# Reading the interface between a minibinder and a YopX domain protein

The target, a YopX protein domain-containing protein from Pontibacter: MEKKKYICRWGDWDERALNTYDDREKEVTQDYFTDQNGYDEEDINAIDMLEVGEQYDVGSGNQIVERIK

The starting design, an 86-residue minibinder: HNAAALTEDGRPARFNLEGERMTVRGHTVIINRFGPLYRGRSVIHNVELELDGKKYALPLPLGGVTTDEEALEAFRRKLEEVLAAQ

Here is the predicted structure of the unmutated complex.
């Protein structure tokens, strides 16, 4: 149980609406979040700091990352 | 401002609402996830729900909320507002 696990979901976030995410979702471990995969240092640090059950809105607002373990 | 509910330590509050079932404006609603969402340097709560079997997410301001009951009421009111605007 050493590795953190995350779910990535894609879709827009609007506080005034019921949002849907597209059907693309991906369960990953922490090593997925690299510069080569499109995550800057701010994103990587924010994702590293998540507790289980917390979510982070990645830069553009078109993705959220949730820590699940 | 859209603010998360915070503990005395300034951490985002947690609410034990996953699995709650209710009827809102005639729709069947199940809360699947209820937790903090960080956005830049701010935080809000995000609710993942099923509405009549379809999955949605609803950002939820909870500033000043401290109990599960208050959080559930805030969710119900926000969902009613959003559904009424359709």
């Amino acid at each position: 149980m050493e590795k953190k696990k995350y779910i990535c979901r894609w879709g827009d976030w609007d506080e005034r609406a019921l949002n849907t995410y597209d059907d693309r979702e991906k369960e990953v471990t922490q090593d997925y979040f690299t510069d080569q995969n499109g995550y800057d240092e701010e994103d990587i640090n924010a994702i590293d700091m998540l507790e289980v059950g917390e979510q982070y809105d990645v830069g553009s607002g078109n993705q959220i990352v949730e820590r699940i373990k | 401002h859209n603010a998360a509910a915070l503990t005395e330590d300034g951490r985002p509050a947690r609410f034990n609402l996953e699995g709650e079932r209710m009827t809102v404006r005639g729709h069947t609603v199940i809360i699947n996830r209820f937790g903090p969402l960080y956005r830049g340097r701010s935080v809000i709560h995000n609710v993942e729900l099923e509405l009549d079997g379809k999955k949605y997410a609803l950002p939820l301001p909870l500033g000043g909320v401290t109990t599960d009951e208050e959080a559930l009421e805030a969710f119900r009111r926000k969902l009613e507002e959003v559904l009424a605007a359709q």

The binder's strand 2 pairs with the target's strand at Q55 and D57, while its strand 4 and helix meet the target's loop from W13 to Y21. Every structure and binding effect here is computed, and none is measured.

Each variant is built on and compared with the current lead, the best design so far. Residues belong to the binder unless marked as the target's.

## 1. L83W

L83, on the helix, only grazes target L18. Should L83W be a priority for making?

Not particularly; predicted binding is about unchanged. Tryptophan finds no lasting contact, so its extra surface seems to go unused.

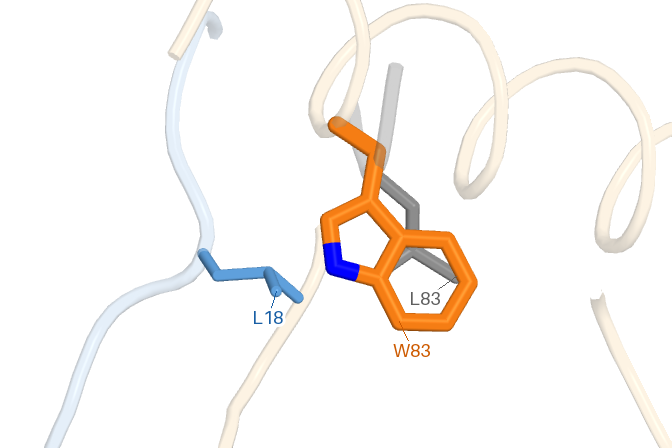
L83W near target L18, with the old side chain gray, the new one orange and the target's residues blue. Dashes in these pictures mark polar contacts in a single prediction; the text goes by what most predictions agree on, which may be fewer bonds.

## 2. A57F and L58V

On strand 4, A57 forms backbone hydrogen bonds with target N19 and rests against target Y21, while L58 touches target L18. True or false: A57F with L58V strengthens binding.

True; predicted binding improves greatly, and this becomes the current lead. F57 keeps the hydrogen bonds and packs against target R9, N19 and Y21, while V58 still reaches target L18. The ring plausibly covers surface that alanine leaves bare, though the two replacements cannot be credited separately.

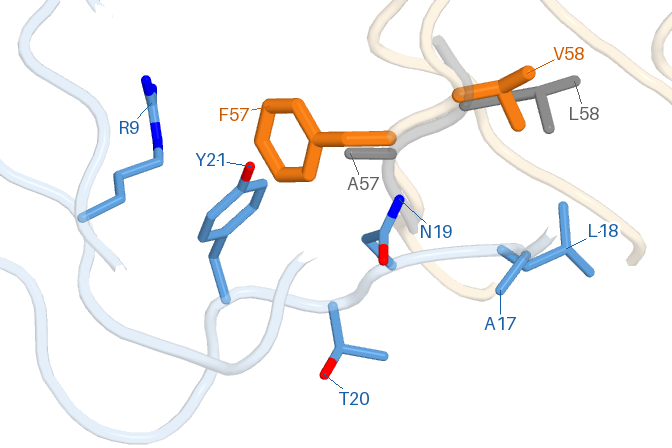
A57F and L58V with target R9 and A17 through Y21.

## 3. L83F

L83 still just brushes target L18. Would dropping L83F mean missing a better binder?

No, drop it; predicted binding declines. Phenylalanine makes the same marginal contact, which leaves unexplained why it fares worse than tryptophan.

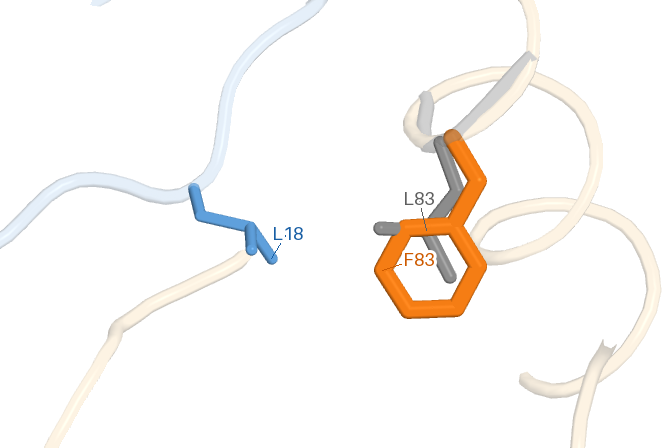
L83F near target L18.

## 4. F57D

F57 lies against target R9, N19 and Y21. What does F57D do to affinity?

It lowers predicted affinity. Aspartate gains a salt bridge to target R9 but loses the packing and a hydrogen bond at target N19. The charge pair apparently cannot replace the ring's broad contact.

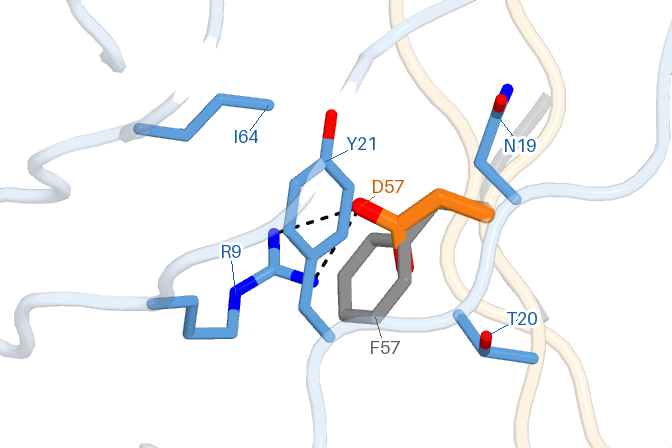
F57D with target R9, N19, T20, Y21 and I64.

## 5. A13M and Y38R

Loop residue A13 has no steady target contact. Y38, on strand 2, lies against target L50, E54 and Y56 and hydrogen-bonds to target E54. Does A13M with Y38R deserve priority?

No; predicted binding falls sharply. M13 stays clear of the target, and R38 keeps the strand pairing and target Y56 but loses target L50 and E54. Lost aromatic packing is the likelier cause, although A13M may contribute.

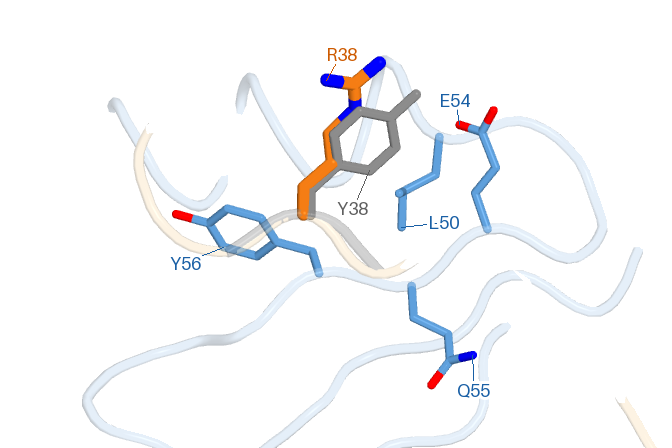
Y38R with target L50, E54, Q55 and Y56.

## 6. Y38R and L60A

Y38 spans target L50, E54 and Y56, while L60, on strand 4, makes no lasting target contact. True or false: Y38R with L60A tightens binding.

False; modelled binding is much weaker. R38 again loses target L50 and E54, and A60 gains no contact. The repeat points toward Y38R, though shortening L60 could also disturb the binder's own packing.

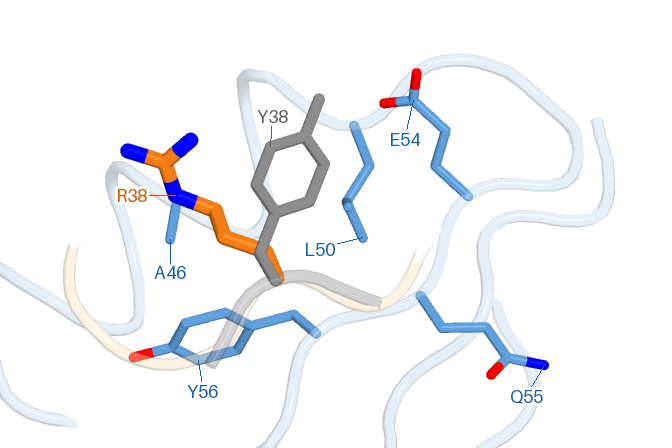
Y38R with target A46, L50, E54, Q55 and Y56.

## 7. L37A

L37, on strand 2, nestles against target W13, Q55, Y56 and D57. Would skipping L37A cost us a better binder?

No; predicted binding drops. Of those partners, alanine reaches only target Q55, probably leaving a gap that leucine fills.

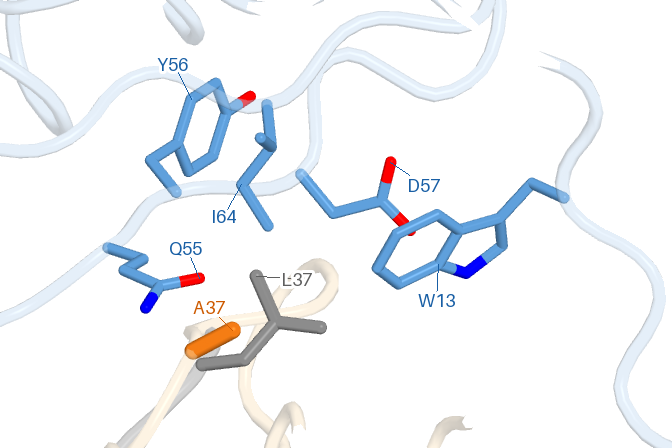
L37A with target W13, Q55, Y56, D57 and I64.

## 8. F57M

F57 covers target R9, N19 and Y21. How does F57M affect affinity?

It greatly reduces predicted affinity. Methionine keeps the backbone hydrogen bonds and touches target R9 and Y21, but no longer packs against target N19. A flat, rigid ring seems to fit better than a flexible chain, though the contacts do not explain why the loss exceeds aspartate's.

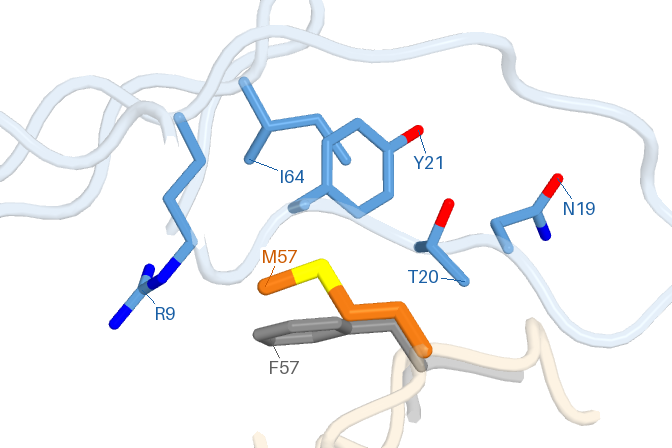
F57M with target R9, N19, T20, Y21 and I64.

## 9. L37S

L37 sits against target W13 and the Q55 to D57 stretch. Should L37S be high on the list?

No; predicted binding falls steeply. Like alanine, serine retains only target Q55. Its larger loss may reflect the added cost of placing a hydroxyl in a space suited to hydrocarbon.

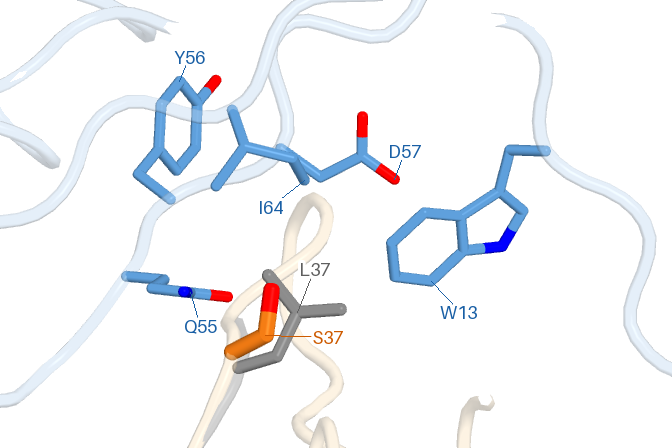
L37S with target W13, Q55, Y56, D57 and I64.

## 10. Y38R and K78R

Y38 contacts target L50, E54 and Y56, and K78, on the helix, hydrogen-bonds to the backbone of target E15. True or false: Y38R with K78R improves binding.

False; predicted binding weakens greatly. R78 preserves its hydrogen bond, and R38 forms a salt bridge with target E54 but gives up the ring's packing. Y38R is never tested alone, yet large losses with three different partners strongly suggest that tyrosine matters here.

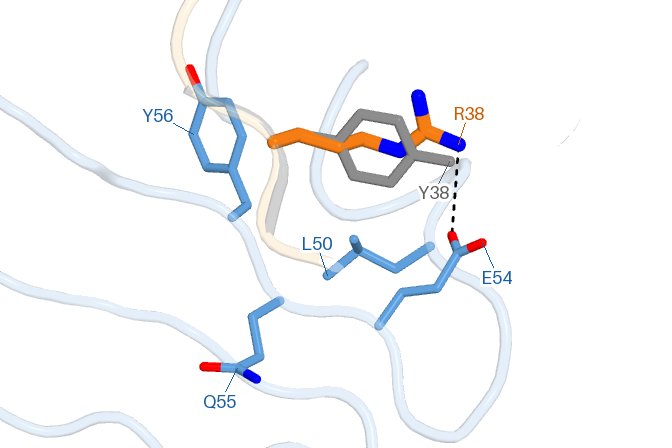
Y38R with target L50, E54, Q55 and Y56.

## 11. R11V

Loop residue R11 hydrogen-bonds to the backbone of target M49, touches target E51 and forms a salt bridge with target E54. Would leaving out R11V mean overlooking a better binder?

No, it is predicted to bind about the same. Valine loses all these contacts, but R14 picks up a salt bridge to target E54, which may compensate.

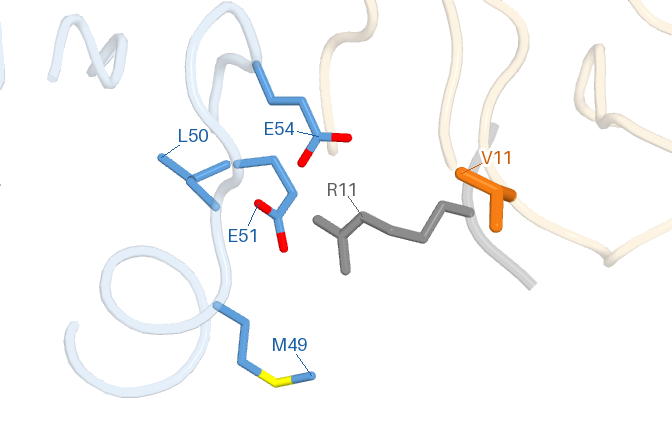
R11V with target M49, L50, E51 and E54.

## 12. L51E

L51, on strand 3, has no steady contact with the target. What does L51E do to affinity?

Predicted affinity drops sharply, and the variant cannot be placed reliably on the target. With no contacts to interpret, one possibility is that leucine supports the binder's core, where a charge would be costly.

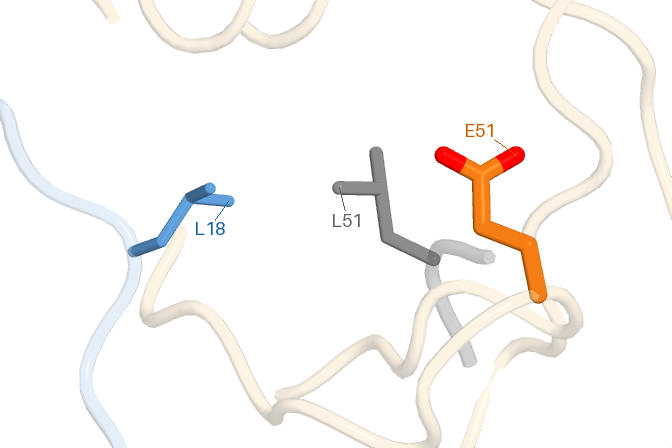
L51E, overlaid on the current lead's pose, with target L18.

## 13. P36T

P36, on strand 2, rests on target E54 and shares a backbone hydrogen bond with target Q55. Is P36T worth prioritizing?

No; computed binding is far weaker. Threonine keeps the hydrogen bond but loses target E54, and the salt bridge from E48 to target R9 also disappears. Proline may both supply packing and hold the backbone in a useful shape.

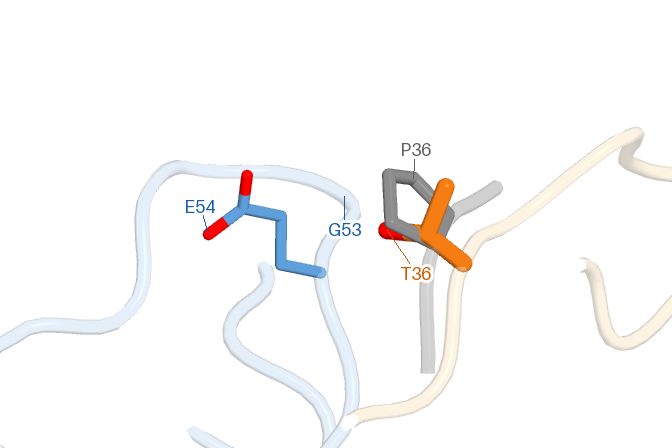
P36T with target G53 and E54.

## 14. N32D

N32, on strand 2, makes no lasting contact with the target. True or false: N32D strengthens binding.

True; predicted binding improves, and this becomes the current lead. D32 has no steady target contact either. Elsewhere, R14 bridges to target E54, and N46 and E48 hydrogen-bond to target Y21. The same shifts accompany the neutral R11V, however, so the contacts do not explain the gain.

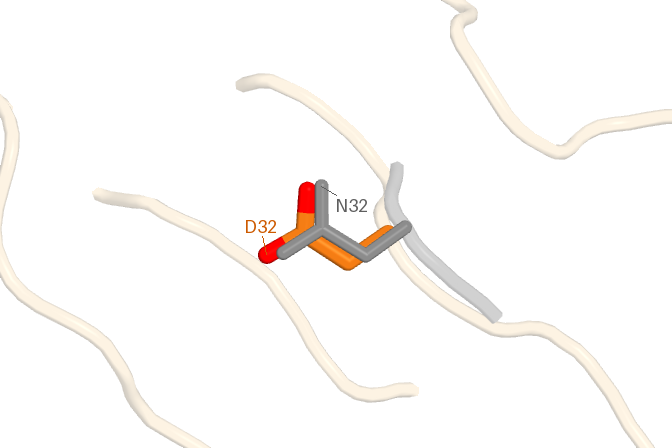
N32D, with no target residue close enough to draw.

## 15. G35L

G35, on strand 2, has no side chain and no steady target contact. Would dropping G35L mean missing a better binder?

Yes, keep it; it is predicted to bind better and becomes the current lead. Leucine packs against target Q55, probably extending the contact surface beside the paired strands. The gain comes despite E48 losing its hydrogen bonds to target Y21 and Q55.

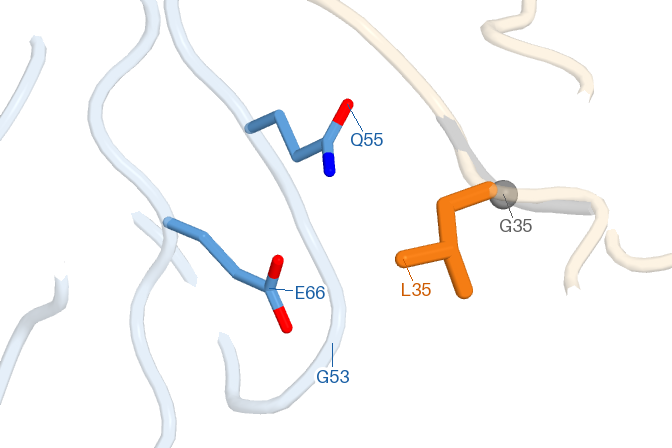
G35L with target G53, Q55 and E66.

## 16. L37Y and V58W

L37 now touches target Q55, Y56, D57 and I64, and V58 touches target L18. What do L37Y and V58W together do to affinity?

They reduce predicted affinity greatly. Y37 hydrogen-bonds to target D57 but loses target Q55 and Y56. W58 hydrogen-bonds to the backbone of target E15, a residue that P59 and K78 both release. The larger rings may crowd the interface, but neither can be blamed alone.

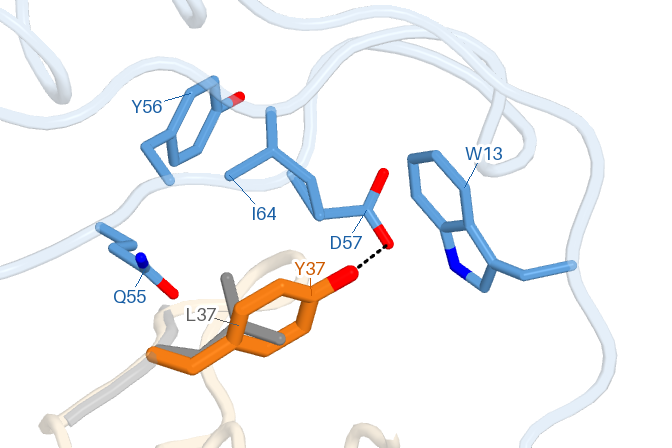
L37Y with target W13, Q55, Y56, D57 and I64.

## 17. P59R

P59, on strand 4, lies against target E15. Should P59R move up the queue?

No; predicted binding falls. Arginine adds contact with target W13 and a salt bridge to target D57, but F57 loses a hydrogen bond to target N19. Proline's rigidity may help position this strand, outweighing the added charge pair.

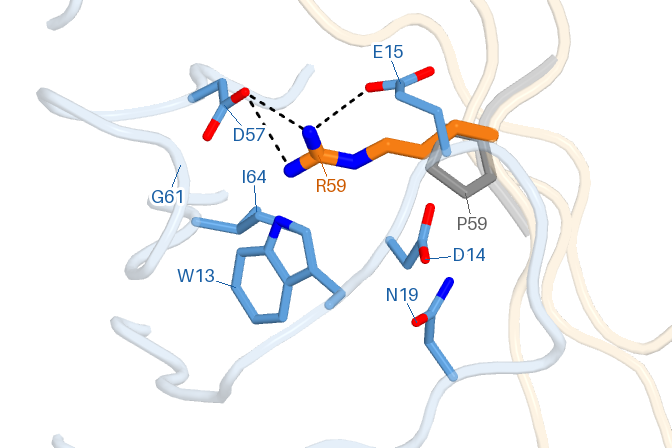
P59R with target W13, D14, E15, N19, D57, G61 and I64.

## 18. R11V

In the current lead, R11 forms just a salt bridge with target E54. True or false: R11V strengthens binding in this setting.

False; predicted binding is essentially unchanged. Valine loses the bridge, which may be dispensable because R14 also pairs with target E54.

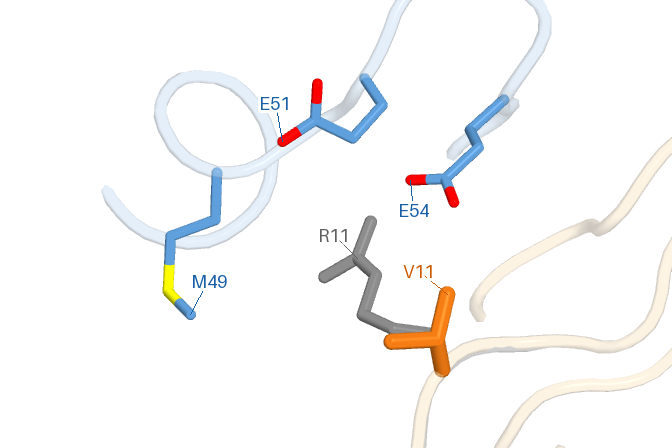
R11V with target M49, E51 and E54.

## 19. Y56W

Y56, on strand 4, lies along target L18, N19 and T20. Would omitting Y56W cost us a better binder?

No, its predicted binding is about the same, and the current lead stands. Tryptophan touches the same residues, suggesting that either ring covers this patch adequately.

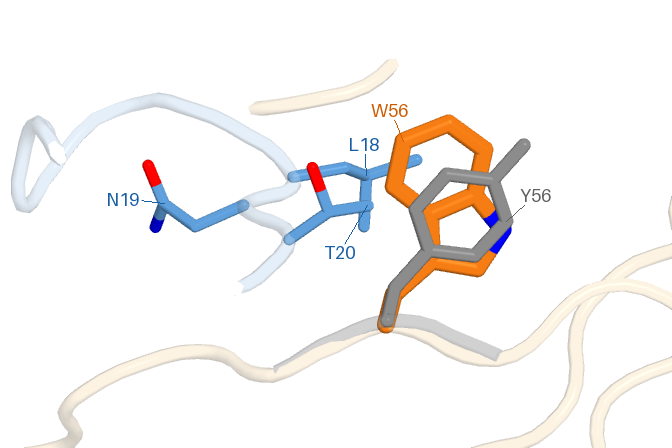
Y56W with target L18, N19 and T20.

## What this target wants

The best design carries N32D, G35L, A57F and L58V, and is predicted to bind far better than the start, with a confidently modelled interface.

Its sequence: HNAAALTEDGRPARFNLEGERMTVRGHTVIIDRFLPLYRGRSVIHNVELELDGKKYFVPLPLGGVTTDEEALEAFRRKLEEVLAAQ

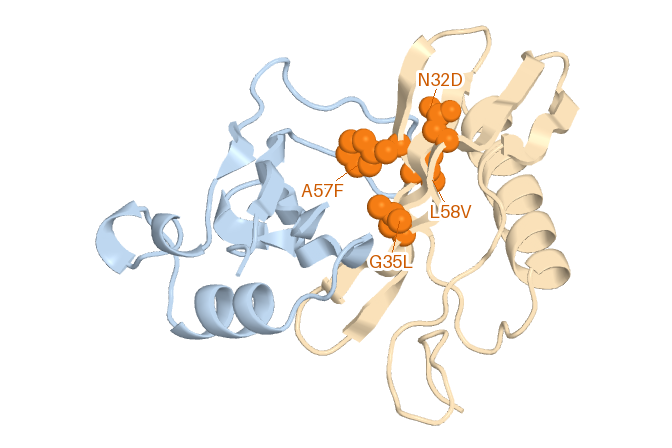
The final complex, with the target pale blue, the binder pale orange and the side chains that differ from the start as orange spheres.

The predictions favor close packing around two sets of backbone hydrogen bonds. On strand 2, they favor leucine at 35 against target Q55, proline at 36 against target E54, leucine at 37 against target Q55 through D57 and I64, and probably tyrosine at 38 across target L50, E54 and Y56.

On strand 4, they favor phenylalanine at 57 over target N19 and Y21, alongside valine at 58 and proline at 59, with either tyrosine or tryptophan at 56. Away from direct contact, aspartate is preferred to asparagine at 32, and leucine to glutamate at 51. Position 11 accepts arginine or valine.

The predictions argue against shrinking L37, enlarging 37 and 58 together, swapping F57 for methionine, or placing phenylalanine at 83. They also discourage replacing ring side chains with charged ones: the variants that gain a salt bridge at 38, 57 or 59 are all predicted to bind more weakly.